# Tuning a minibinder against a Lewinellaceae 5'(3')-deoxyribonucleotidase

This site on the 5'(3')-deoxyribonucleotidase from Lewinellaceae posed a problem of mixed chemistry. Its helices and loops presented valine, proline and aromatic rings alongside histidines, arginines and glutamates, so a binder had to cover nonpolar surface while accommodating the polar and charged groups around it. All structures and binding effects described here came from computation, and none was measured.

Target sequence: MRIIIDMDEVLADNFPSFYREAKERFGIDVGPEDHRGRKVYDLPGLAEVRNVLYEKGHFRNLPVIENAVEVVRELYVHYEVYIVTTATEFRYSFLDKYEWLEEHFPFIHHSRIVFCGDKSIVHGDFMIDDKAKNLDTFSGTGLLFTSSPNLDEKRYHRVNNWLEVRDYFRRQRAERTAEMA

Starting 68-residue minibinder: MDSAEEERRIVVRNLVEQIRLALEDPDSPDERAERVFRAFMPVVVEHYGDDELADRLYRAYRALLEER

A model of the two together, with the target as the first chain:
């Protein structure tokens, strides 16, 4: 069975970079509570915060989401795992994301990494993504990974962190082998 | 078929596939294969306590190295 895993806001945390830009450039203090159900750069006066995504090195230096490495390693043992990331808008993101994955997820073979613009062509059994629009076009089971912008979304099975992802797939493995018996 | 044995077969197949991919890579094949093997073993030994599976994985890894 194949699991499709998003990178931004699932493995890599962009929010500290956005909060820093908002403060340093615009003098606006932003935290998770200030953009519940919204992107940071959809807040008044913060549209230009989005420009950090075009900067060389931005994606190279992002924090890893808590427990992501250990749980992805467990999934990699039991499933065919692919990392699928929308990257084509940001010309510097390809090498930055490749090197970031090589540092933090060195067990993932480079043939299991997909840089794209449109995820609707991607097929698998499960998708873990923070954006409902990517789950809307997925033919398998969608898991919504919690982030501040998606807190109002109700349509998908929500996982709030990597430990909840782990527990979901431990249950899935128990069910798949019971159905075969 | 035992459900635990079916899962062990899935894990062995996944290791063999990933080691084979790593060994076919012209850039640092032995290092890439070792990264894969070292990633699998803690999950099998520490999280499941399955010494039989750990031994199967080790034998599969060694066999793939010797095929080269």
């Amino acid at each position: 069975m194949r699991i499709i895993i998003d990178m931004d806001e699932v493995l890599a945390d962009n929010f500290p970079s956005f909060y820093r830009e908002a403060k340093e450039r615009f003098g606006i203090d932003v935290g998770p509570e200030d953009h519940r159900g919204r992107k940071v750069y959809d807040l008044p006066g913060l549209a230009e915060v989005r420009n950090v995504l075009y900067e060389k090195g931005h994606f190279r230096n992002l924090p890893v989401i808590e427990n992501a490495v250990e749980v992805v390693r467990e999934l990699y043992v039991h499933y065919e795992v692919y990392i699928v990331t929308t990257a084509t808008e940001f010309r510097y993101s390809f090498l930055d994301k490749y090197e970031w994955l090589e540092e933090h997820f060195p067990f993932i073979h480079h043939s299991r990494i997909v840089f794209c613009g449109d995820k609707s062509i991607v097929h698998g059994d499960f998708m873990i993504d923070d954006k409902a629009k990517n789950l809307d076009t997925f033919s398998g089971t969608g898991l919504l990974f919690t982030s501040s912008p998606n807190l109002d979304e109700k349509r998908y099975h929500r996982v709030n962190n990597w430990l909840e992802v782990r527990d979901y797939f431990r249950r899935q493995r128990a069910e798949r082998t019971a159905e075969m018996a | 078929m035992d459900s635990a044995e079916e899962e062990r077969r899935i894990v062995v197949r996944n290791l063999v596939e990933q080691i084979r991919l790593a060994l076919e890579d012209p850039d640092s094949p032995d290092e890439r294969a070792e990264r894969v093997f070292r990633a699998f073993m803690p999950v099998v030994v520490e999280h499941y306590g399955d010494d039989e599976l750990a031994d199967r994985l080790y034998r599969a890894y060694r066999a793939l190295l010797e095929e080269r």

In the starting model, the binder's first helix ran from target Met180 past Val77 and His78 to His109. The following loop reached target His109 and His110, and the second helix lay against target Arg73, Glu74, Tyr76, Val77, Pro106 and Phe107. A script chose the binder mutations, and each round was compared with the working design, the best one up to that point.

## Round 1: serine 3 to threonine, valine 11 to isoleucine, valine 36 to threonine

Predicted affinity rose with these three mutations, and the variant became the working design. Each residue kept its partners. In the first helix, Thr3 rested on target Thr177 and Ile11 on target Val77 and His78, while Thr36 in the second helix only grazed target Phe107. The extra carbon at positions 3 and 11 may have filled existing contacts more snugly, but the three effects could not be separated.

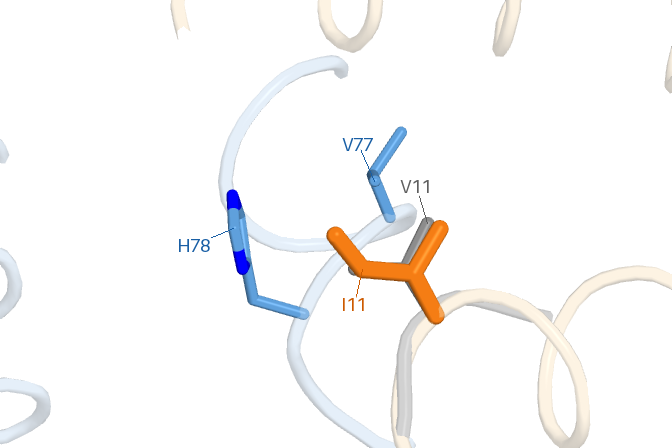
Valine 11 to isoleucine beside target Val77 and His78, with the old side chain in gray, the new one in orange and target residues in blue. Here and below, any dashes link polar atoms that lie close in one sampled model; some don't hold up in repeat predictions, and the text doesn't count them.

## Round 2: threonine 3 to leucine

This mutation was predicted to be beneficial and was carried forward. Thr3 had packed against target Thr177, whereas Leu3 made only glancing contact with target His78, and binder Ala4 took over at Thr177. Leucine suits a helix better than threonine does, so the gain may have come from how the helix sat. Its own contacts explained little.

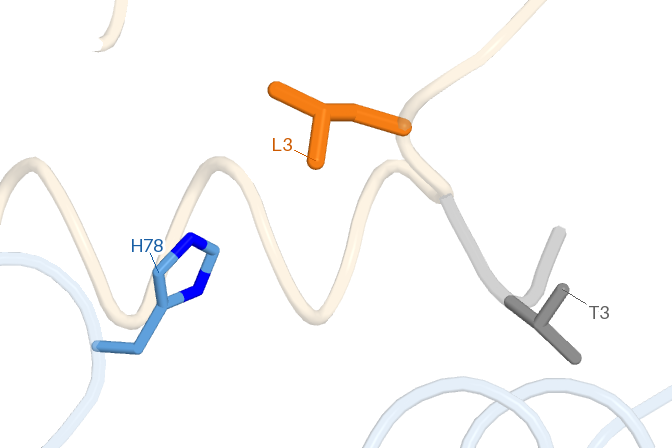
Threonine 3 to leucine near target His78, with the old binder laid onto the new pose.

## Round 3: histidine 47 to arginine

Predicted affinity stayed about level, so the working design kept histidine. His47, in the second helix, had formed a hydrogen bond with target Arg170. Arg47 lost that bond and put a second positive charge near Arg170. The absence of a clear penalty suggested that this contact mattered little, perhaps because water could screen the charges.

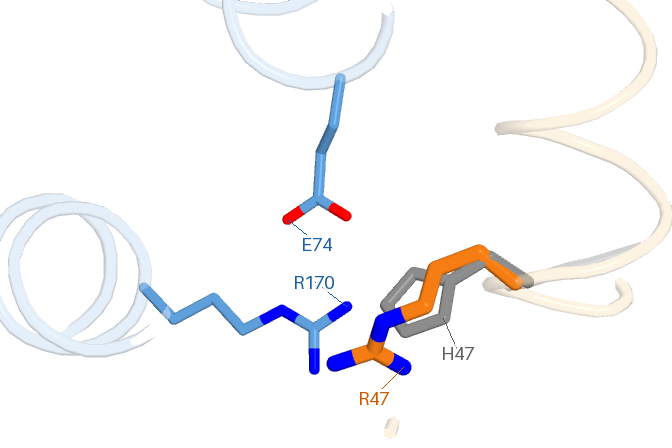
Histidine 47 to arginine, shown with target Glu74 and Arg170.

## Round 4: aspartate 25 to tyrosine

The tyrosine lowered predicted affinity and was discarded. From the binder's loop, Asp25 had made hydrogen bonds to target His109 and His110. Tyr25 lay against both residues but hydrogen-bonded only to the backbone of His110. A compact carboxylate is a good partner for histidine, especially if the ring is protonated, and the added aromatic contact apparently did not make up for its loss.

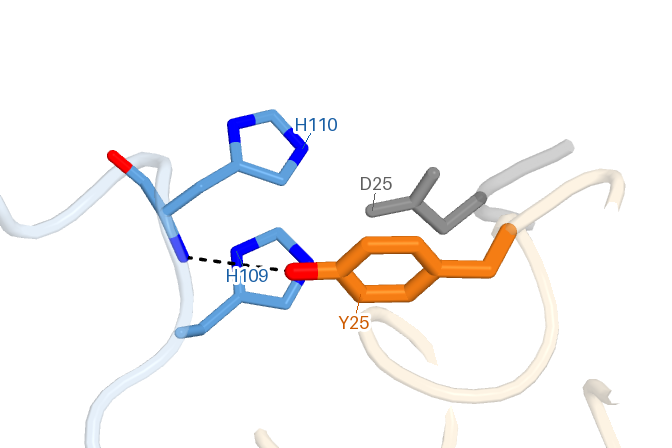
Aspartate 25 to tyrosine next to target His109 and His110.

## Round 5: alanine 22 to leucine

Predicted affinity fell sharply, and alanine stayed. Ala22, late in the first helix, had just brushed target His109. With leucine there, the complex could not be modelled reliably, leaving no new contacts to interpret. One possibility was that the larger side chain crowded either His109 or the binder's own fold.

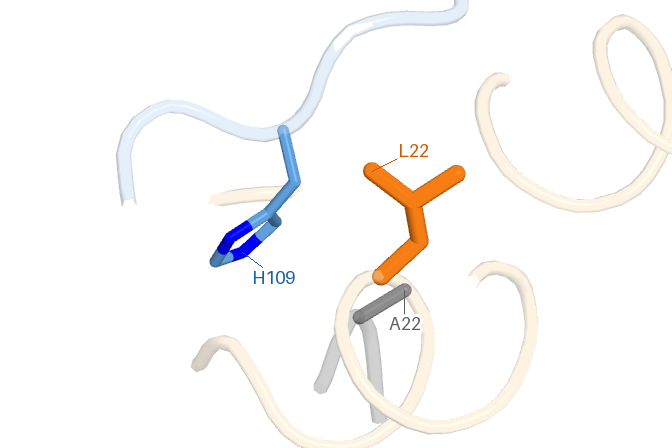
Alanine 22 to leucine near target His109.

## Round 6: alanine 39 to leucine

This mutation was predicted to be strongly deleterious and was dropped. Ala39 in the second helix had packed on target Phe107, and Leu39 reached Pro106 as well. Elsewhere, however, binder Arg35 lost its contact with Pro106, and binder Asp25 lost its hydrogen bonds to both target histidines, His109 and His110. The leucine probably acted as a wedge, gaining nonpolar contact locally while shifting the neighbouring interface.

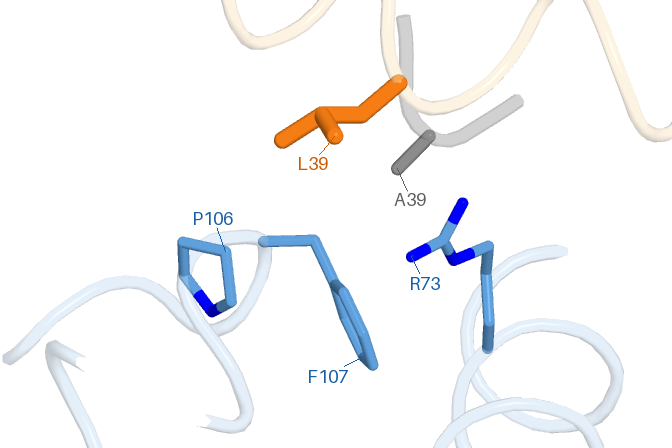
Alanine 39 to leucine, shown with target Arg73, Pro106 and Phe107.

## Round 7: glutamine 18 to leucine

A large drop in predicted affinity followed, so glutamine was retained. Gln18 in the first helix had both packed against target Tyr76 and hydrogen-bonded to it, and leucine could supply only the packing. Binder Phe40 picked up contacts with target Arg73 and Phe107, while binder Asp25 lost its bond to target His109. Removing the amide thus seemed to reseat the binder, at a cost that may have extended beyond one local hydrogen bond.

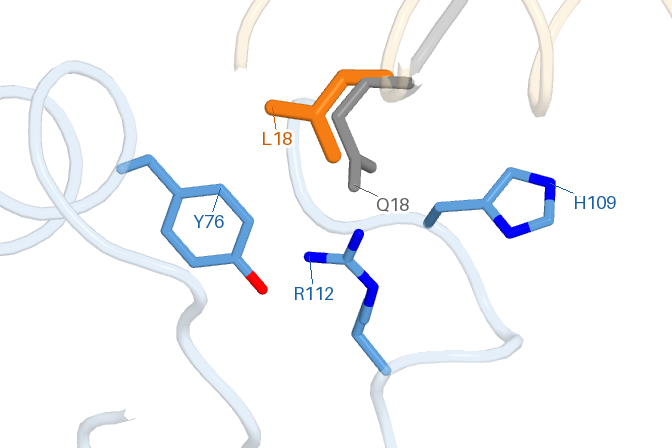
Glutamine 18 to leucine, shown with target Tyr76, His109 and Arg112.

## Round 8: arginine 35 to histidine, alanine 39 to leucine, valine 43 to histidine

Together these second-helix mutations were predicted to be highly deleterious, and none was kept. His35 only skimmed target Pro106 and Phe107, where Arg35 had packed on Pro106. Leu39 added target Arg73 and Tyr76 to its Phe107 contact. His43 kept the valine's contacts with target Glu74 and Val77, and traded Arg73 for a hydrogen bond to His78.

Meanwhile, binder Phe40 came off target Tyr76, and the bond from binder Asp25 to target His109 broke again. Leu39 had been costly alone and might have accounted for the result, so neither histidine could be judged.

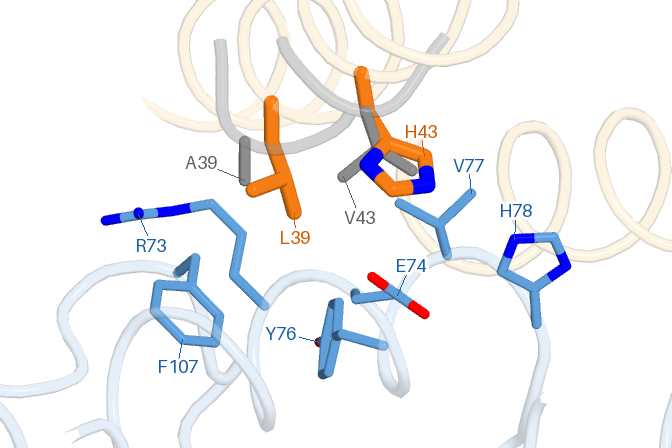
Valine 43 to histidine and alanine 39 to leucine, with target Arg73, Glu74, Tyr76, Val77, His78 and Phe107.

## Round 9: phenylalanine 40 to histidine

Predicted affinity rose, making this the new working design. His40 covered target Tyr76 and Val77, as the phenylalanine had. Binder Gln18 gained a hydrogen bond to the Tyr76 backbone and binder Pro42 met target Arg73, although binder Leu21 lost touch with target His109. The smaller ring may have let the helices settle differently while preserving the central packing.

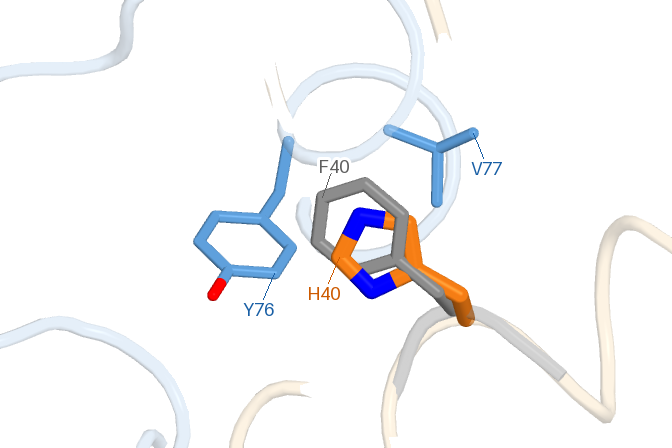
Phenylalanine 40 to histidine against target Tyr76 and Val77.

## Round 10: leucine 3 to threonine, histidine 40 to phenylalanine, methionine 41 to valine, proline 42 to arginine

This set was predicted to be beneficial, and all four mutations went forward. Two were reversions: Thr3 returned to target Thr177, and Phe40 kept the contacts with target Tyr76 and Val77. Position 41 had no consistent target contact before or after. Arg42 packed on target Arg73, as the proline had, despite their like charges. Arginines can lie together through their flat guanidinium groups and long stems, and replacing proline may also have relaxed the second helix.

Binder Glu6 gained contact with target Thr177, binder Leu21 regained target His109, and binder Thr36 formed a hydrogen bond to target Tyr76. The contacts from binder Ala4 to Thr177 and binder Gln18 to the Tyr76 backbone disappeared, as did a close like-charge pairing of binder Glu17 with target Glu80. No single mutation could take the credit.

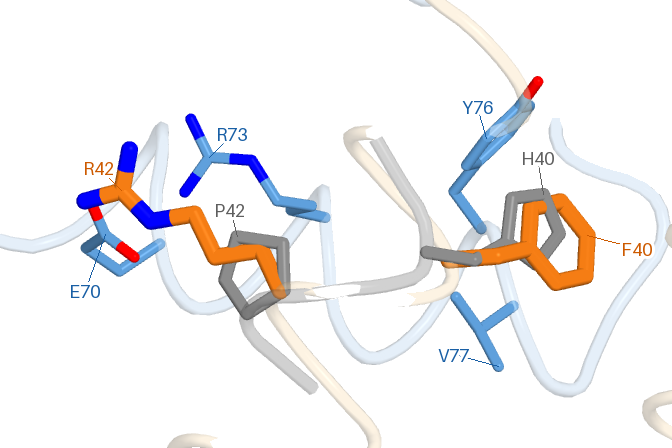
Histidine 40 to phenylalanine and proline 42 to arginine, with target Glu70, Arg73, Tyr76 and Val77.

## Round 11: arginine 42 to asparagine

Predicted affinity fell steeply, and arginine remained. Asn42 still touched target Arg73 and removed the like-charge pairing. Binder Gln18 gained a hydrogen bond to target Tyr76, but binder Ala39 lost its packing on that residue. Arginine's long side chain was apparently worth more than any repulsion it caused, although asparagine's poorer fit to helices could also have contributed.

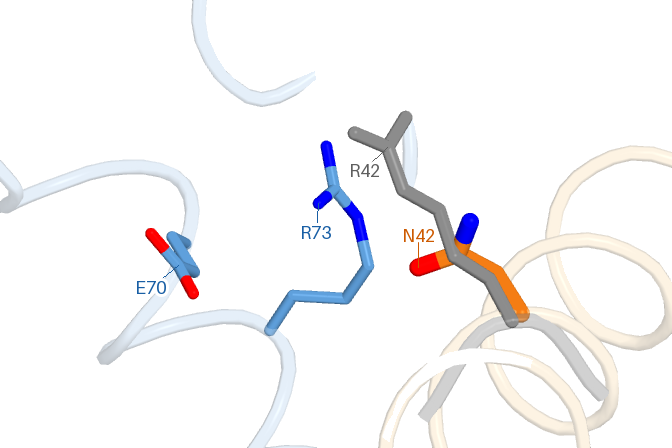
Arginine 42 to asparagine near target Glu70 and Arg73.

## Round 12: glutamate 7 to alanine, arginine 32 to aspartate, phenylalanine 40 to arginine

The combination was predicted to be severely deleterious and was rejected. No dependable binding pose emerged. Glu7 had made a salt bridge to target Arg176, hydrogen-bonded to His78 and packed on His78 and Arg173, a role alanine could not fill. Arg32 had only grazed target His109 and His110, while Arg40 put a charge where a ring had covered target Tyr76 and Val77. The mutations at 7 and 40 were the likelier causes, but neither was isolated.

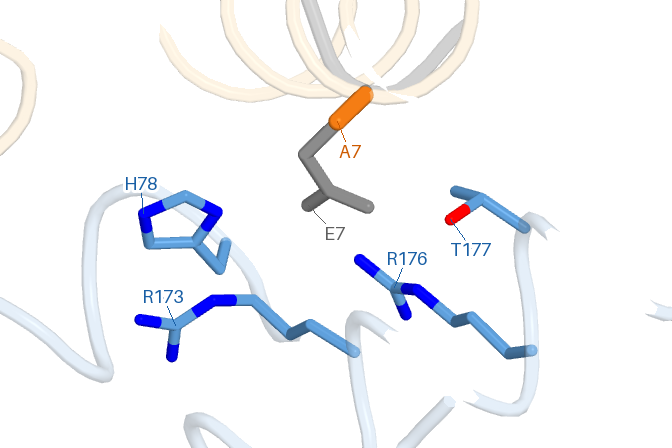
Glutamate 7 to alanine with target His78, Arg173, Arg176 and Thr177, the variant laid onto the earlier design's pose.

## Round 13: glutamate 7 to lysine, isoleucine 10 to valine, arginine 42 to proline

These mutations brought a major loss of predicted affinity, and the working design stood. The binder's placement was again too uncertain to read. Lys7 reversed a charge that had faced target Arg173 and Arg176, Val10 shortened a side chain that had rested on Arg176, and Pro42 removed the arginine lying on target Arg73. Earlier designs had tolerated Pro42, which made the charge reversal a reasonable but unproven suspect.

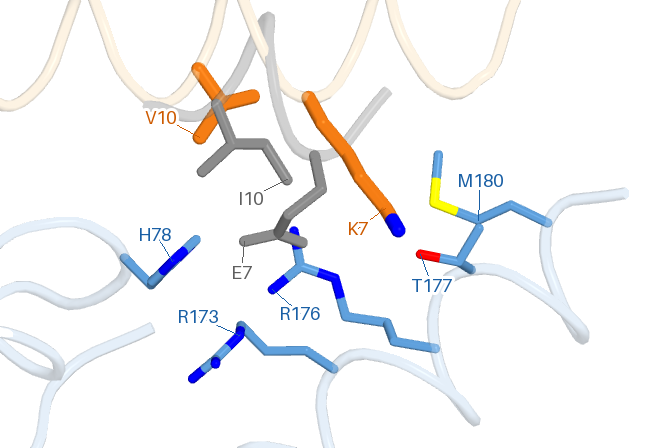
Glutamate 7 to lysine and isoleucine 10 to valine, with target His78, Arg173, Arg176, Thr177 and Met180.

## Round 14: arginine 42 to alanine

Alanine cut predicted affinity heavily and was not adopted. Unlike Arg42, it made no lasting contact with target Arg73 or any other target residue. Binder Thr36 and Ala39 lost their interactions with target Tyr76, and binder Ile10 left target Arg176, although binder Gln18 gained a hydrogen bond to Tyr76. Since alanine favours helices, helix stability alone was an unlikely explanation. Together with the asparagine result, this suggested that the long arginine helped seat the binder.

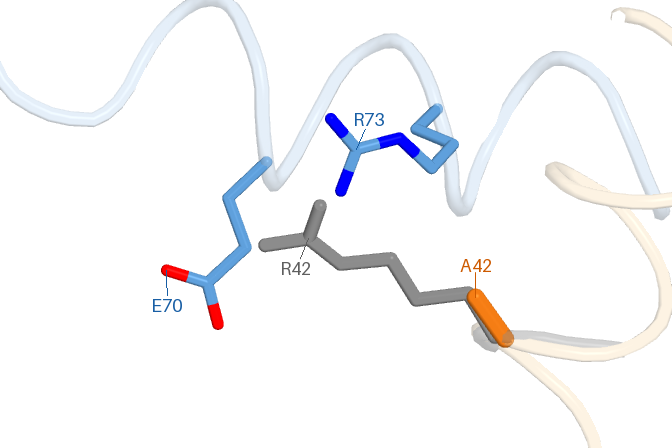
Arginine 42 to alanine, shown with target Glu70 and Arg73.

## Round 15: glutamate 6 to alanine, isoleucine 10 to proline, leucine 21 to phenylalanine, aspartate 25 to asparagine

Predicted affinity dropped far below that of the working design, and all four mutations were discarded. There was no trustworthy pose to inspect. Previously, Glu6 had packed on target Thr177 and Met180, Ile10 on Arg176 and Leu21 on His109, while Asp25 had bonded to His109 and His110. Proline could have disrupted the first helix, and the added bulk at 21 and lost charge at 25 could have disturbed the histidine contacts. Their shares were unknown.

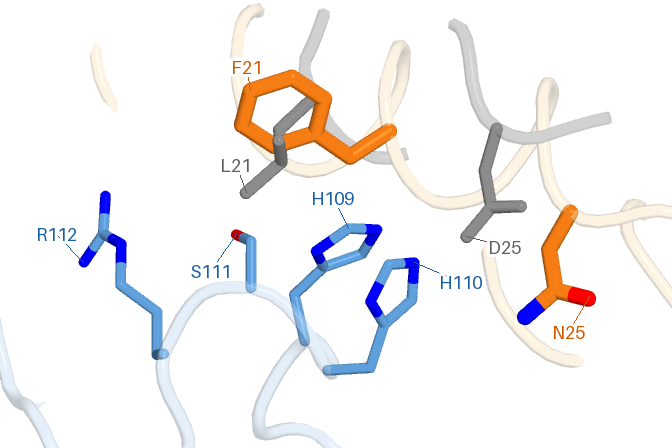
Leucine 21 to phenylalanine and aspartate 25 to asparagine, with target His109, His110, Ser111 and Arg112.

## The final design

The best design overall came from round 10, with a confidently modelled interface and much higher predicted affinity than the start. It carried serine 3 to threonine, valine 11 to isoleucine, valine 36 to threonine, methionine 41 to valine and proline 42 to arginine.

Final sequence: MDTAEEERRIIVRNLVEQIRLALEDPDSPDERAERTFRAFVRVVVEHYGDDELADRLYRAYRALLEER

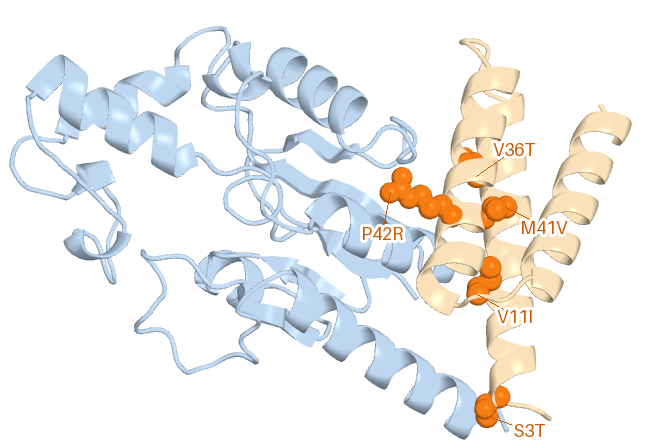
The whole final complex, with the target in pale blue, the binder in pale orange and side chains that differ from the start as orange spheres.

## What this target wanted from a binder

At the centre, the predictions favoured covering target Tyr76, Val77 and His78 with binder Ile11, Val43 and a ring at position 40, where phenylalanine and histidine both served. Polar binder residues surrounded this patch: Asn14 bonded to the target backbone, Gln18 and Thr36 met Tyr76, and Tyr48 bonded to His78 and Arg173.

Toward the ends, the favoured designs had a carboxylate at binder position 25 for target His109 and His110, and another at 7 for target His78 and Arg176, though position 7 was never changed alone. Arginine at binder position 42, against target Arg73, did far better than asparagine or alanine. Positions 3 and 47 were more forgiving.

The predictions argued against enlarging binder Ala22 or Ala39 to leucine, replacing Gln18 or Asp25 with a more hydrophobic residue, and shortening Arg42 merely to remove a like-charge pair. Added contact at one position was a poor trade when it came with the loss of hydrogen bonds to target His109 and His110.